Mutating a minibinder against a Geodermatophilaceae DUF4262 protein

The target was a DUF4262 domain-containing protein from Geodermatophilaceae, or possibly one domain of it: MRWRRKQTPQPDPSASPSPDAPDPGPPGPEVPGPQDEAQVLDDLRRVVDRFGWAVLHGGGSGPGDPRWSYTVGLSGLGHPEVIVVGLPFEAAETYLNLVGEAVRAGARFSPGVVTTALTDADSPVVFLEVADTGRLAVAEQFAGSVDALQLVWPDSTGKLPWEEGHRNPPHAQPLLGPRPES

The starting minibinder was: RYFPGLQRLFRGDRVRFFSAYPPDEPLPESFRALLEKYPEESYEVYAASEGIEVPFMSLTREQYEELKAEQ

Co-folded model of the target and the binder:
């Protein structure tokens, strides 16, 4: 029997307007240089002030350029920003919003932490220290500095990228810092 | 068994199920079991880097509790 699939959204989901997008705020003050960058940072400030954090996406422009998603604003809650690499934006955003909700509720994650707090799964996720923060450029611009953890997700058999038997290709989820000690 | 290898993320009144598997492999067995149990529910498959596919399905909390009761 063939499984029923919902008709897929238009192939360009980045062009689809969000029905719950907030109204644009008033224009920011005139700033020397590109006004689009100033407007983006002003919009980002409003989201962070209103909701506690924002989720930004990057990468995915070609082969060998996996997507990444990260938080902006967790530093204001006393927590490192969190980045996810290699997942589609929908899955990554779900993880990152759950992280933000947990942090807002008082949770604190640190390098090496293995957690089931975000997922009811046999295979927990792991937070690793980020040494290469270059992908979090907007978070650095926003807060003046960036400290970050990578949320590392398992393959379909529950294996993390460093574990024996991991099935996904090696470059699907690059690690942005040292592998965990075995 | 509906859970092995599936990430289950609680978001409001729904539970989001997904897995990420390599190219040329079949849909994970646990995900196929979900589709057989809930044939009226839709799912989406997102492409990720290196040919990885990420099937994604949402169920209500009531449906999720039904799955748990069957374990």

All structures and outcomes described here were computed rather than measured, and remain unverified predictions.

The first trial combined Q7P, A20Q and S49D. In the binder, Q7 had hydrogen-bonded to target Y95, A20 had rested against target W153, and loop residue S49 had touched target P66. Under these mutations, predicted affinity moved sharply downward. The variant could not be placed reliably on the target. Proline may have disrupted the first strand, though any of the three could have been responsible.

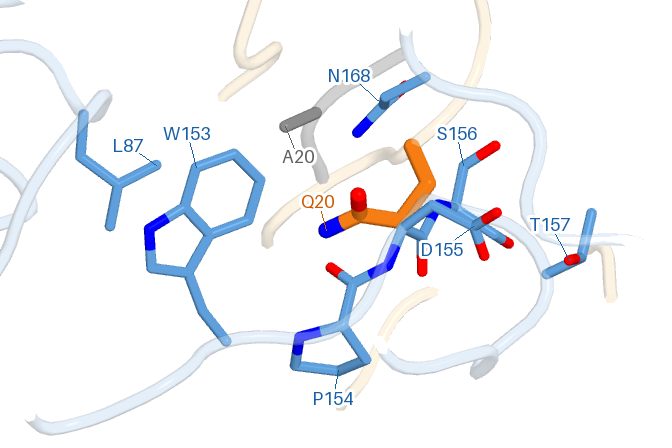
A20Q overlaid on the earlier pose near target W153 and S156, with the old side chain gray, the new one orange and target residues blue. Each close-up shows one of several predicted models, with close polar atoms joined by dashes; the text counts only contacts that most of the models share.

Trial 2 tried L9M, S19T and A20F. Binder L9 had nestled among target T94, Y95, L98 and T119, S19 had grazed target S156, and A20 had paired with that residue's backbone. The set weakened predicted binding and left the pose uncertain. Both larger residues at position 20 may have crowded target W153, but neither was tested alone.

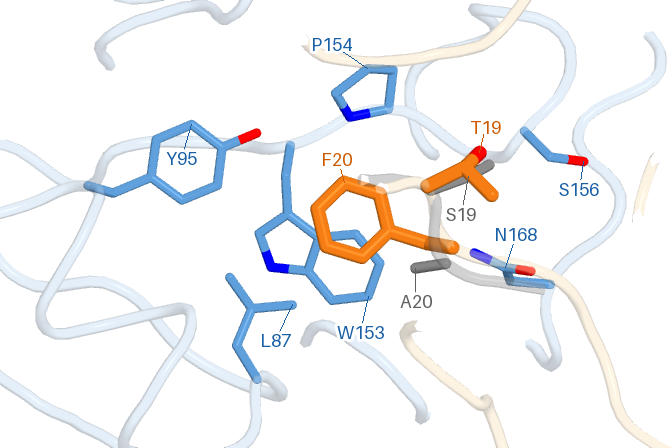
A20F and S19T near target Y95, W153 and S156.

Trial 3 made only Q7L, replacing the glutamine that lay against target Y95 and P154. For this binder, Q7L was predicted to hinder binding, and no dependable pose emerged. Leucine cannot make glutamine's side-chain hydrogen bond to target Y95, which probably mattered.

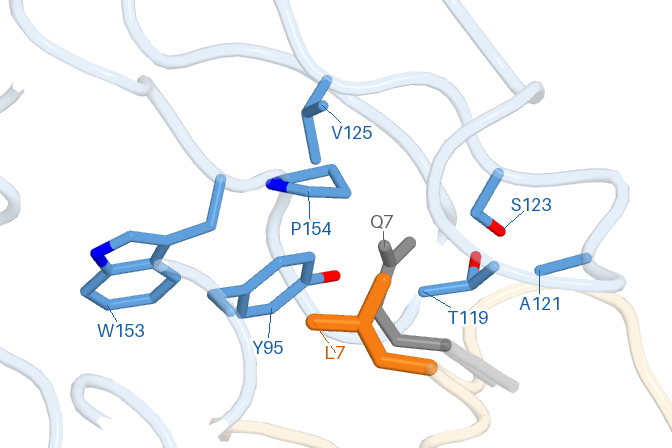
Q7L near target Y95, S123 and P154.

Trial 4 was V45I, at a third-strand position with no consistent target contact. For the V45I variant, predicted affinity improved, and it became the running best. Isoleucine made no lasting contact either. Elsewhere, binder R16 settled against target T94 and binder F10 eased off target D120. These contacts did not explain the gain, which may have come from packing within the binder.

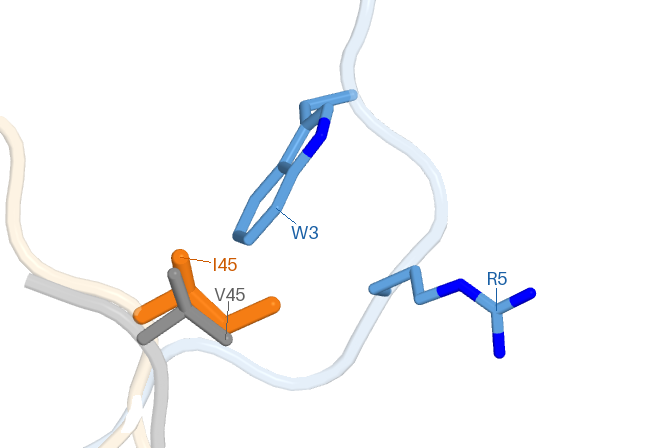
V45I near target W3 and R5.

Trial 5 changed the second strand with R14M, F18N and Y21R. Binder R14 had no regular partner, F18 had packed against target A91 and Y95, and Y21 had brushed target S156 and N168. Under this trio, modelled affinity fell steeply, with no trustworthy pose. Trading a phenyl ring for a small polar group on a hydrophobic patch was a plausible but unisolated cause.

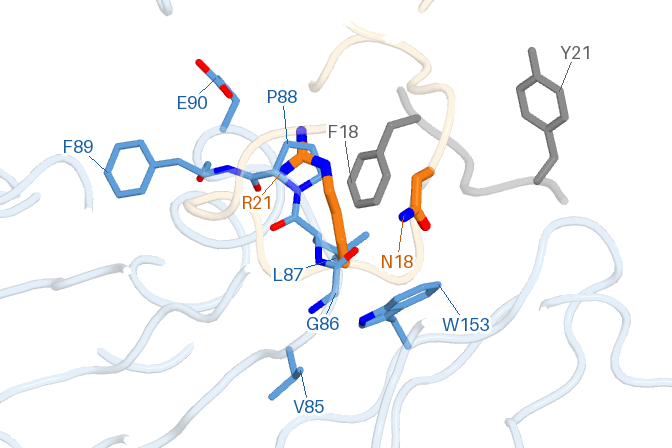
F18N and Y21R overlaid on the earlier pose near target L87, P88 and W153.

Trial 6 introduced F10P in the first strand, where phenylalanine only skimmed target L98, L118 and D120. F10P greatly weakened predicted binding, and the binder found no convincing placement. With so little contact to lose, the likely problem was the backbone, since proline lacks the amide hydrogen that strands use for pairing.

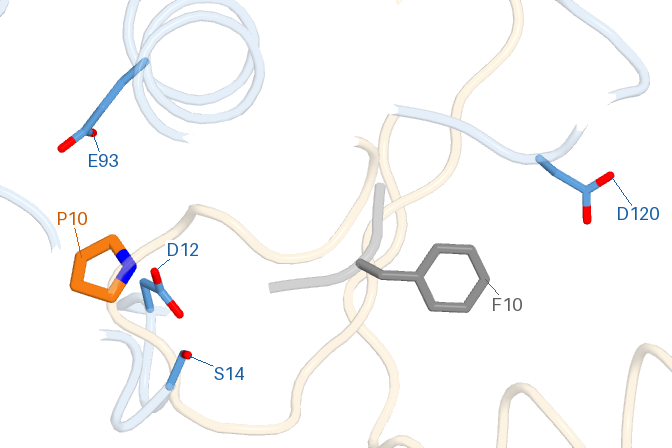
F10P overlaid on the earlier pose near target E93 and D120.

Trial 7 was S42D, at a loop serine that had hydrogen-bonded to target Q10. For this binder, the mutation was about neutral in the predictions and was not kept. Aspartate found no steady partner, while binder R8 swapped its salt bridge with target D120 for a hydrogen bond to that residue's backbone. The serine's bond seemed dispensable.

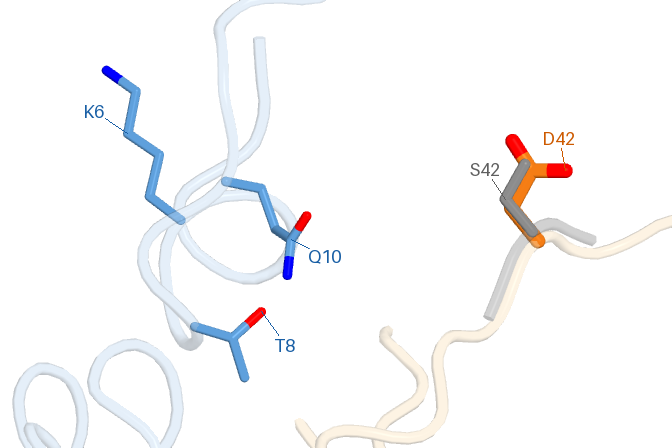
S42D near target K6, T8 and Q10.

Trial 8 put I45E at the strand position that sat clear of the target. For the I45E variant, computed affinity declined. The binder adopted a different pose, although glutamate itself made no stable contact. A charge may have unsettled a spot better suited to a hydrophobic side chain.

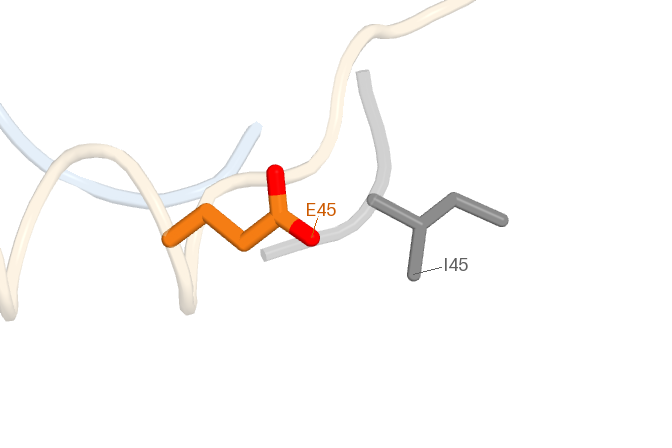
I45E, with the old binder overlaid on the new pose and no target residue close enough to draw.

Trial 9 replaced the same isoleucine with I45W. Under I45W, predicted affinity hardly moved, so isoleucine stayed. Tryptophan reached target R4 and R5, but the pose shifted, binder E44 approached the like charge of target E90, and binder S49 left target P66. Gains and losses may have cancelled.

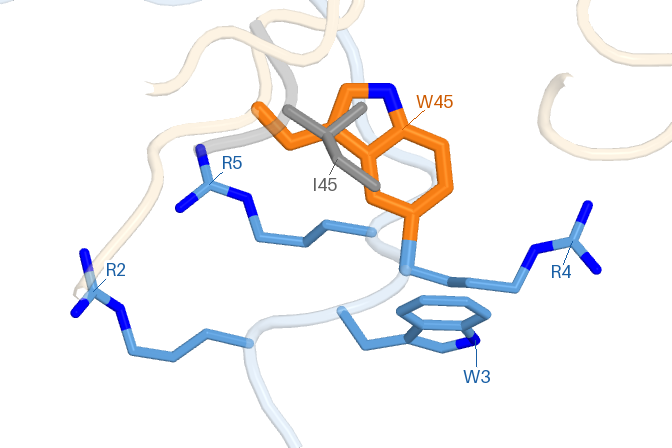
I45W near target W3, R4 and R5.

Trial 10 combined P23E, Y46I and Y64V. Binder P23 had touched target P169, Y46 had lain against target P9, P88 and E90, and Y64 had hydrogen-bonded to target D120. Together they weakened predicted binding severely, leaving no reliable pose. Losing two tyrosines and a rigid proline at once offered several possible causes.

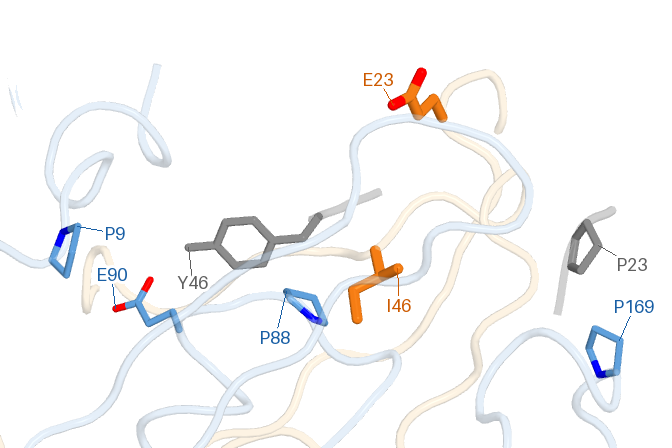
Y46I and P23E near target P88, E90 and P169.

Trial 11 made A48P in a loop, where alanine had only just reached target G86. For this binder, A48P was predicted to help binding greatly, and the variant became the running best. Proline packed against target G86 and A172. As the pose shifted, binder L9 gained target A91, and binder Q7 moved its hydrogen bond from target Y95 to S123. The ring probably stiffened the loop while adding a close nonpolar contact.

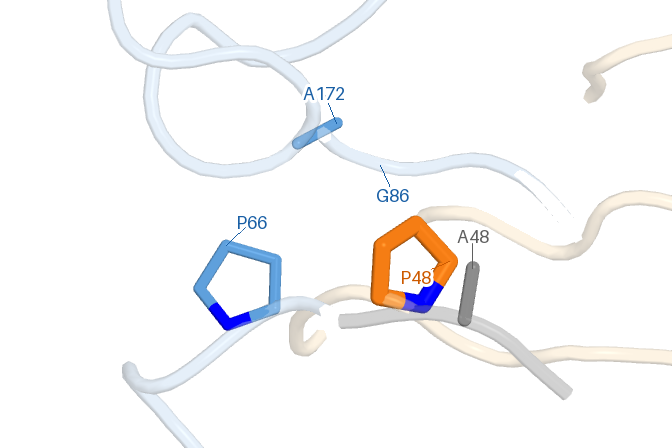
A48P near target P66, G86 and A172.

Trial 12 repeated F10P on the new running best, in which phenylalanine lightly touched target L98 and D120. For this variant, predicted affinity declined steeply. Proline still grazed target L98, and binder P48 gained contacts in a shifted pose, but binder Q7 lost its hydrogen bond to target S123 and binder R8 its salt bridge to target D120. Losses along the same strand again suggested a distorted backbone.

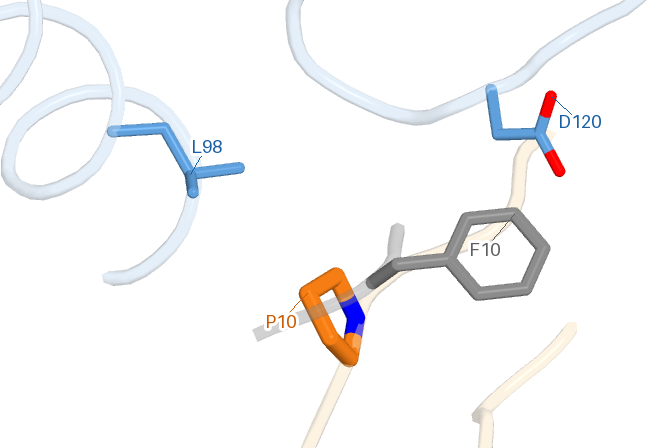
F10P near target L98 and D120.

Trial 13 brought together R11Y, E36D and S42D. Binder R11 had lain across target T94, N97 and L98 and formed a salt bridge with target E101. Binder E36, in a helix, had no steady contact, and S42 had brushed target R2 and W3. Under these mutations, predicted affinity moved upward, and all three joined the running best. Y11 covered the same helical patch and hydrogen-bonded to target E101, D42 formed a salt bridge with target R4, and D36 stayed unengaged. Either new interaction could have helped, although S42D alone had been neutral earlier.

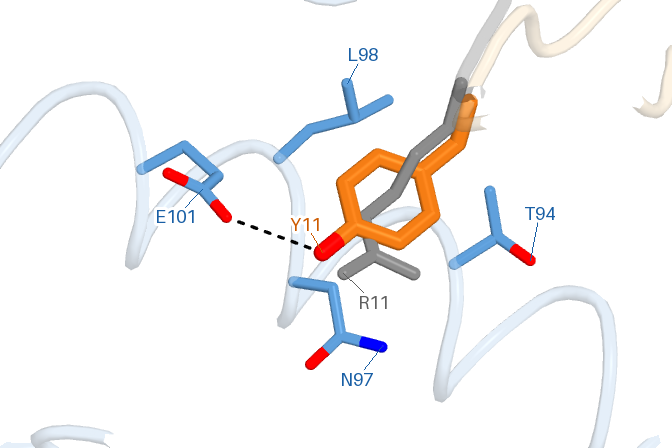
R11Y near target T94, N97, L98 and E101.

Trial 14 tried Q7N, L9M and P48K. Binder Q7 had bonded to target S123, L9 had packed against target A91, T94, Y95 and T119, and P48 against target G86 and A172. The combination weakened modelled binding considerably. N7 bonded to the backbone of target P154, M9 traded target T119 for L98, and K48 held no contact. The shifted pose also broke the links to target E101 and R4. Losing proline plausibly contributed, but the effects could not be separated.

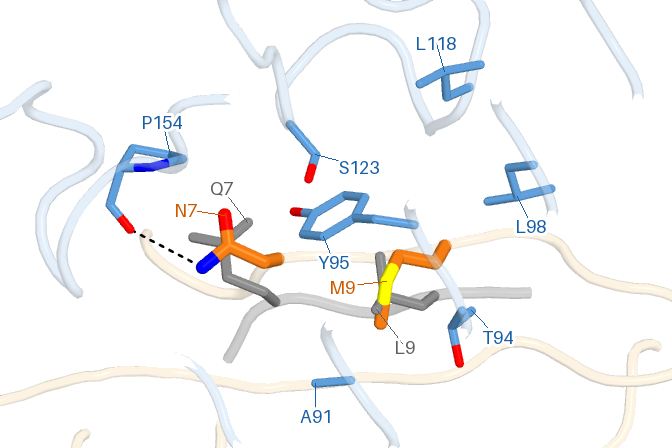
L9M and Q7N near target Y95, L98, S123 and P154.

Trial 15 was S58G, at a fourth-strand serine in marginal contact with target E90. For this binder, S58G was predicted to hinder binding badly, and the pose became uncertain. So faint a contact hardly explained this, but flexible glycine may have destabilized the strand.

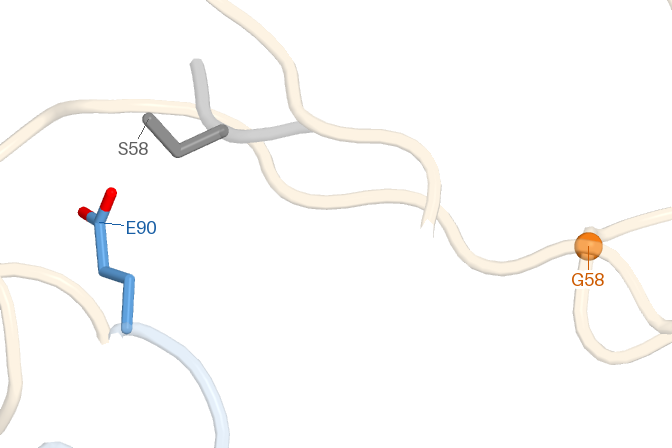
S58G overlaid on the earlier pose near target E90.

Trial 16 made Y11A, at the tyrosine spanning target T94, N97, L98 and E101. For the Y11A variant, predicted affinity declined. Alanine kept only a faint touch on target T94, suggesting that this patch needed a side chain large enough to cover it and bond to target E101.

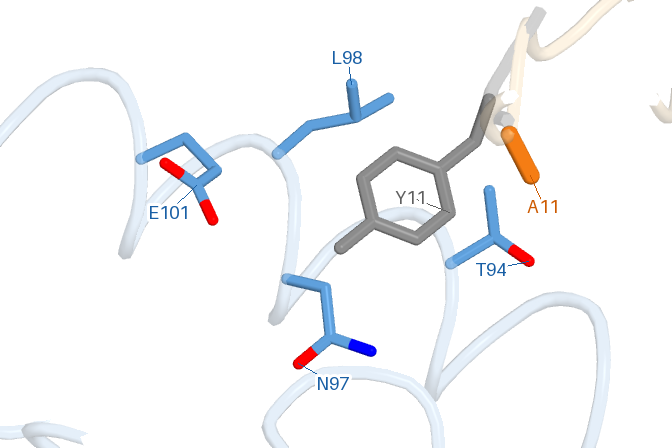
Y11A near target T94, N97, L98 and E101.

Trial 17 applied P48A to the proline resting on target G86 and A172. Under P48A, computed affinity moved downward. Alanine scarcely reached target G86, and the salt bridge from binder D42 to target R4 disappeared, although binder E25 gained one with target R167. This supported the idea that the ring both packed and braced the loop.

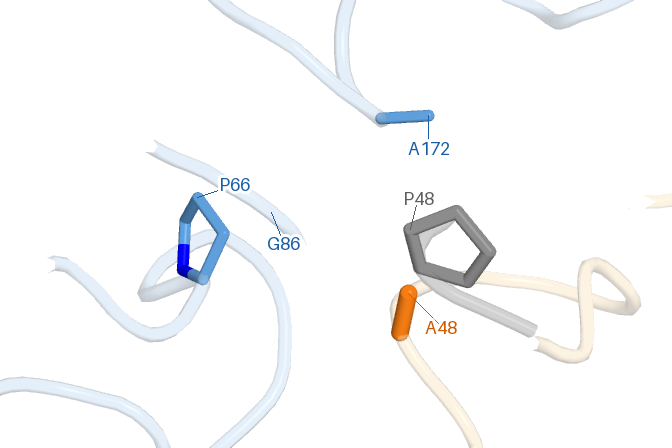
P48A near target P66, G86 and A172.

The best design overall came from trial 13 and carried R11Y, E36D, S42D, V45I and A48P. It had a confidently modelled interface and was predicted to bind far better than the start: RYFPGLQRLFYGDRVRFFSAYPPDEPLPESFRALLDKYPEEDYEIYAPSEGIEVPFMSLTREQYEELKAEQ

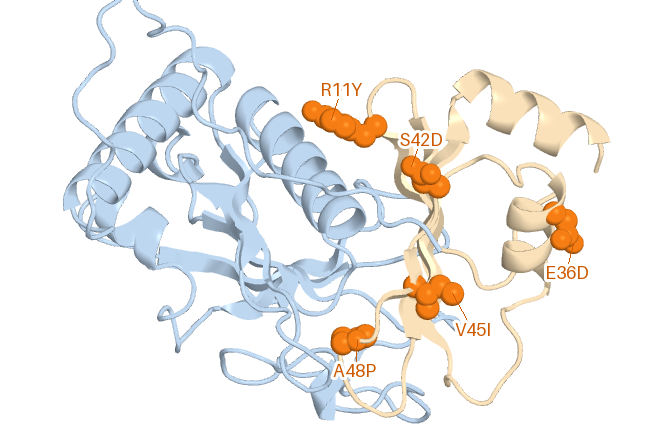
The final complex, with the target pale blue, the binder pale orange and side chains that differ from the start as orange spheres.

Against this target, the predictions favored hydrophobic strand residues over the region from target L87 to Y95, supplied by binder L9, F18, Y46, V54 and F56, with a small A20 beside target W153. Many of these were changed only in combination or never, so their individual worth remained uncertain. The evidence was more direct for a large, hydrogen-bonding residue at binder position 11 facing target E101, a proline at 48 against target G86 and A172, and polar glutamine over leucine at 7. Around these, binder R8, R16, D42 and E44 met opposite charges on target D120, E90, R4 and R67.

The predictions also favored preserving the binder's strands, even where they hardly met the target. That meant a sizeable hydrophobic residue such as isoleucine at position 45, and avoiding glutamate there, proline at 10 and glycine at 58.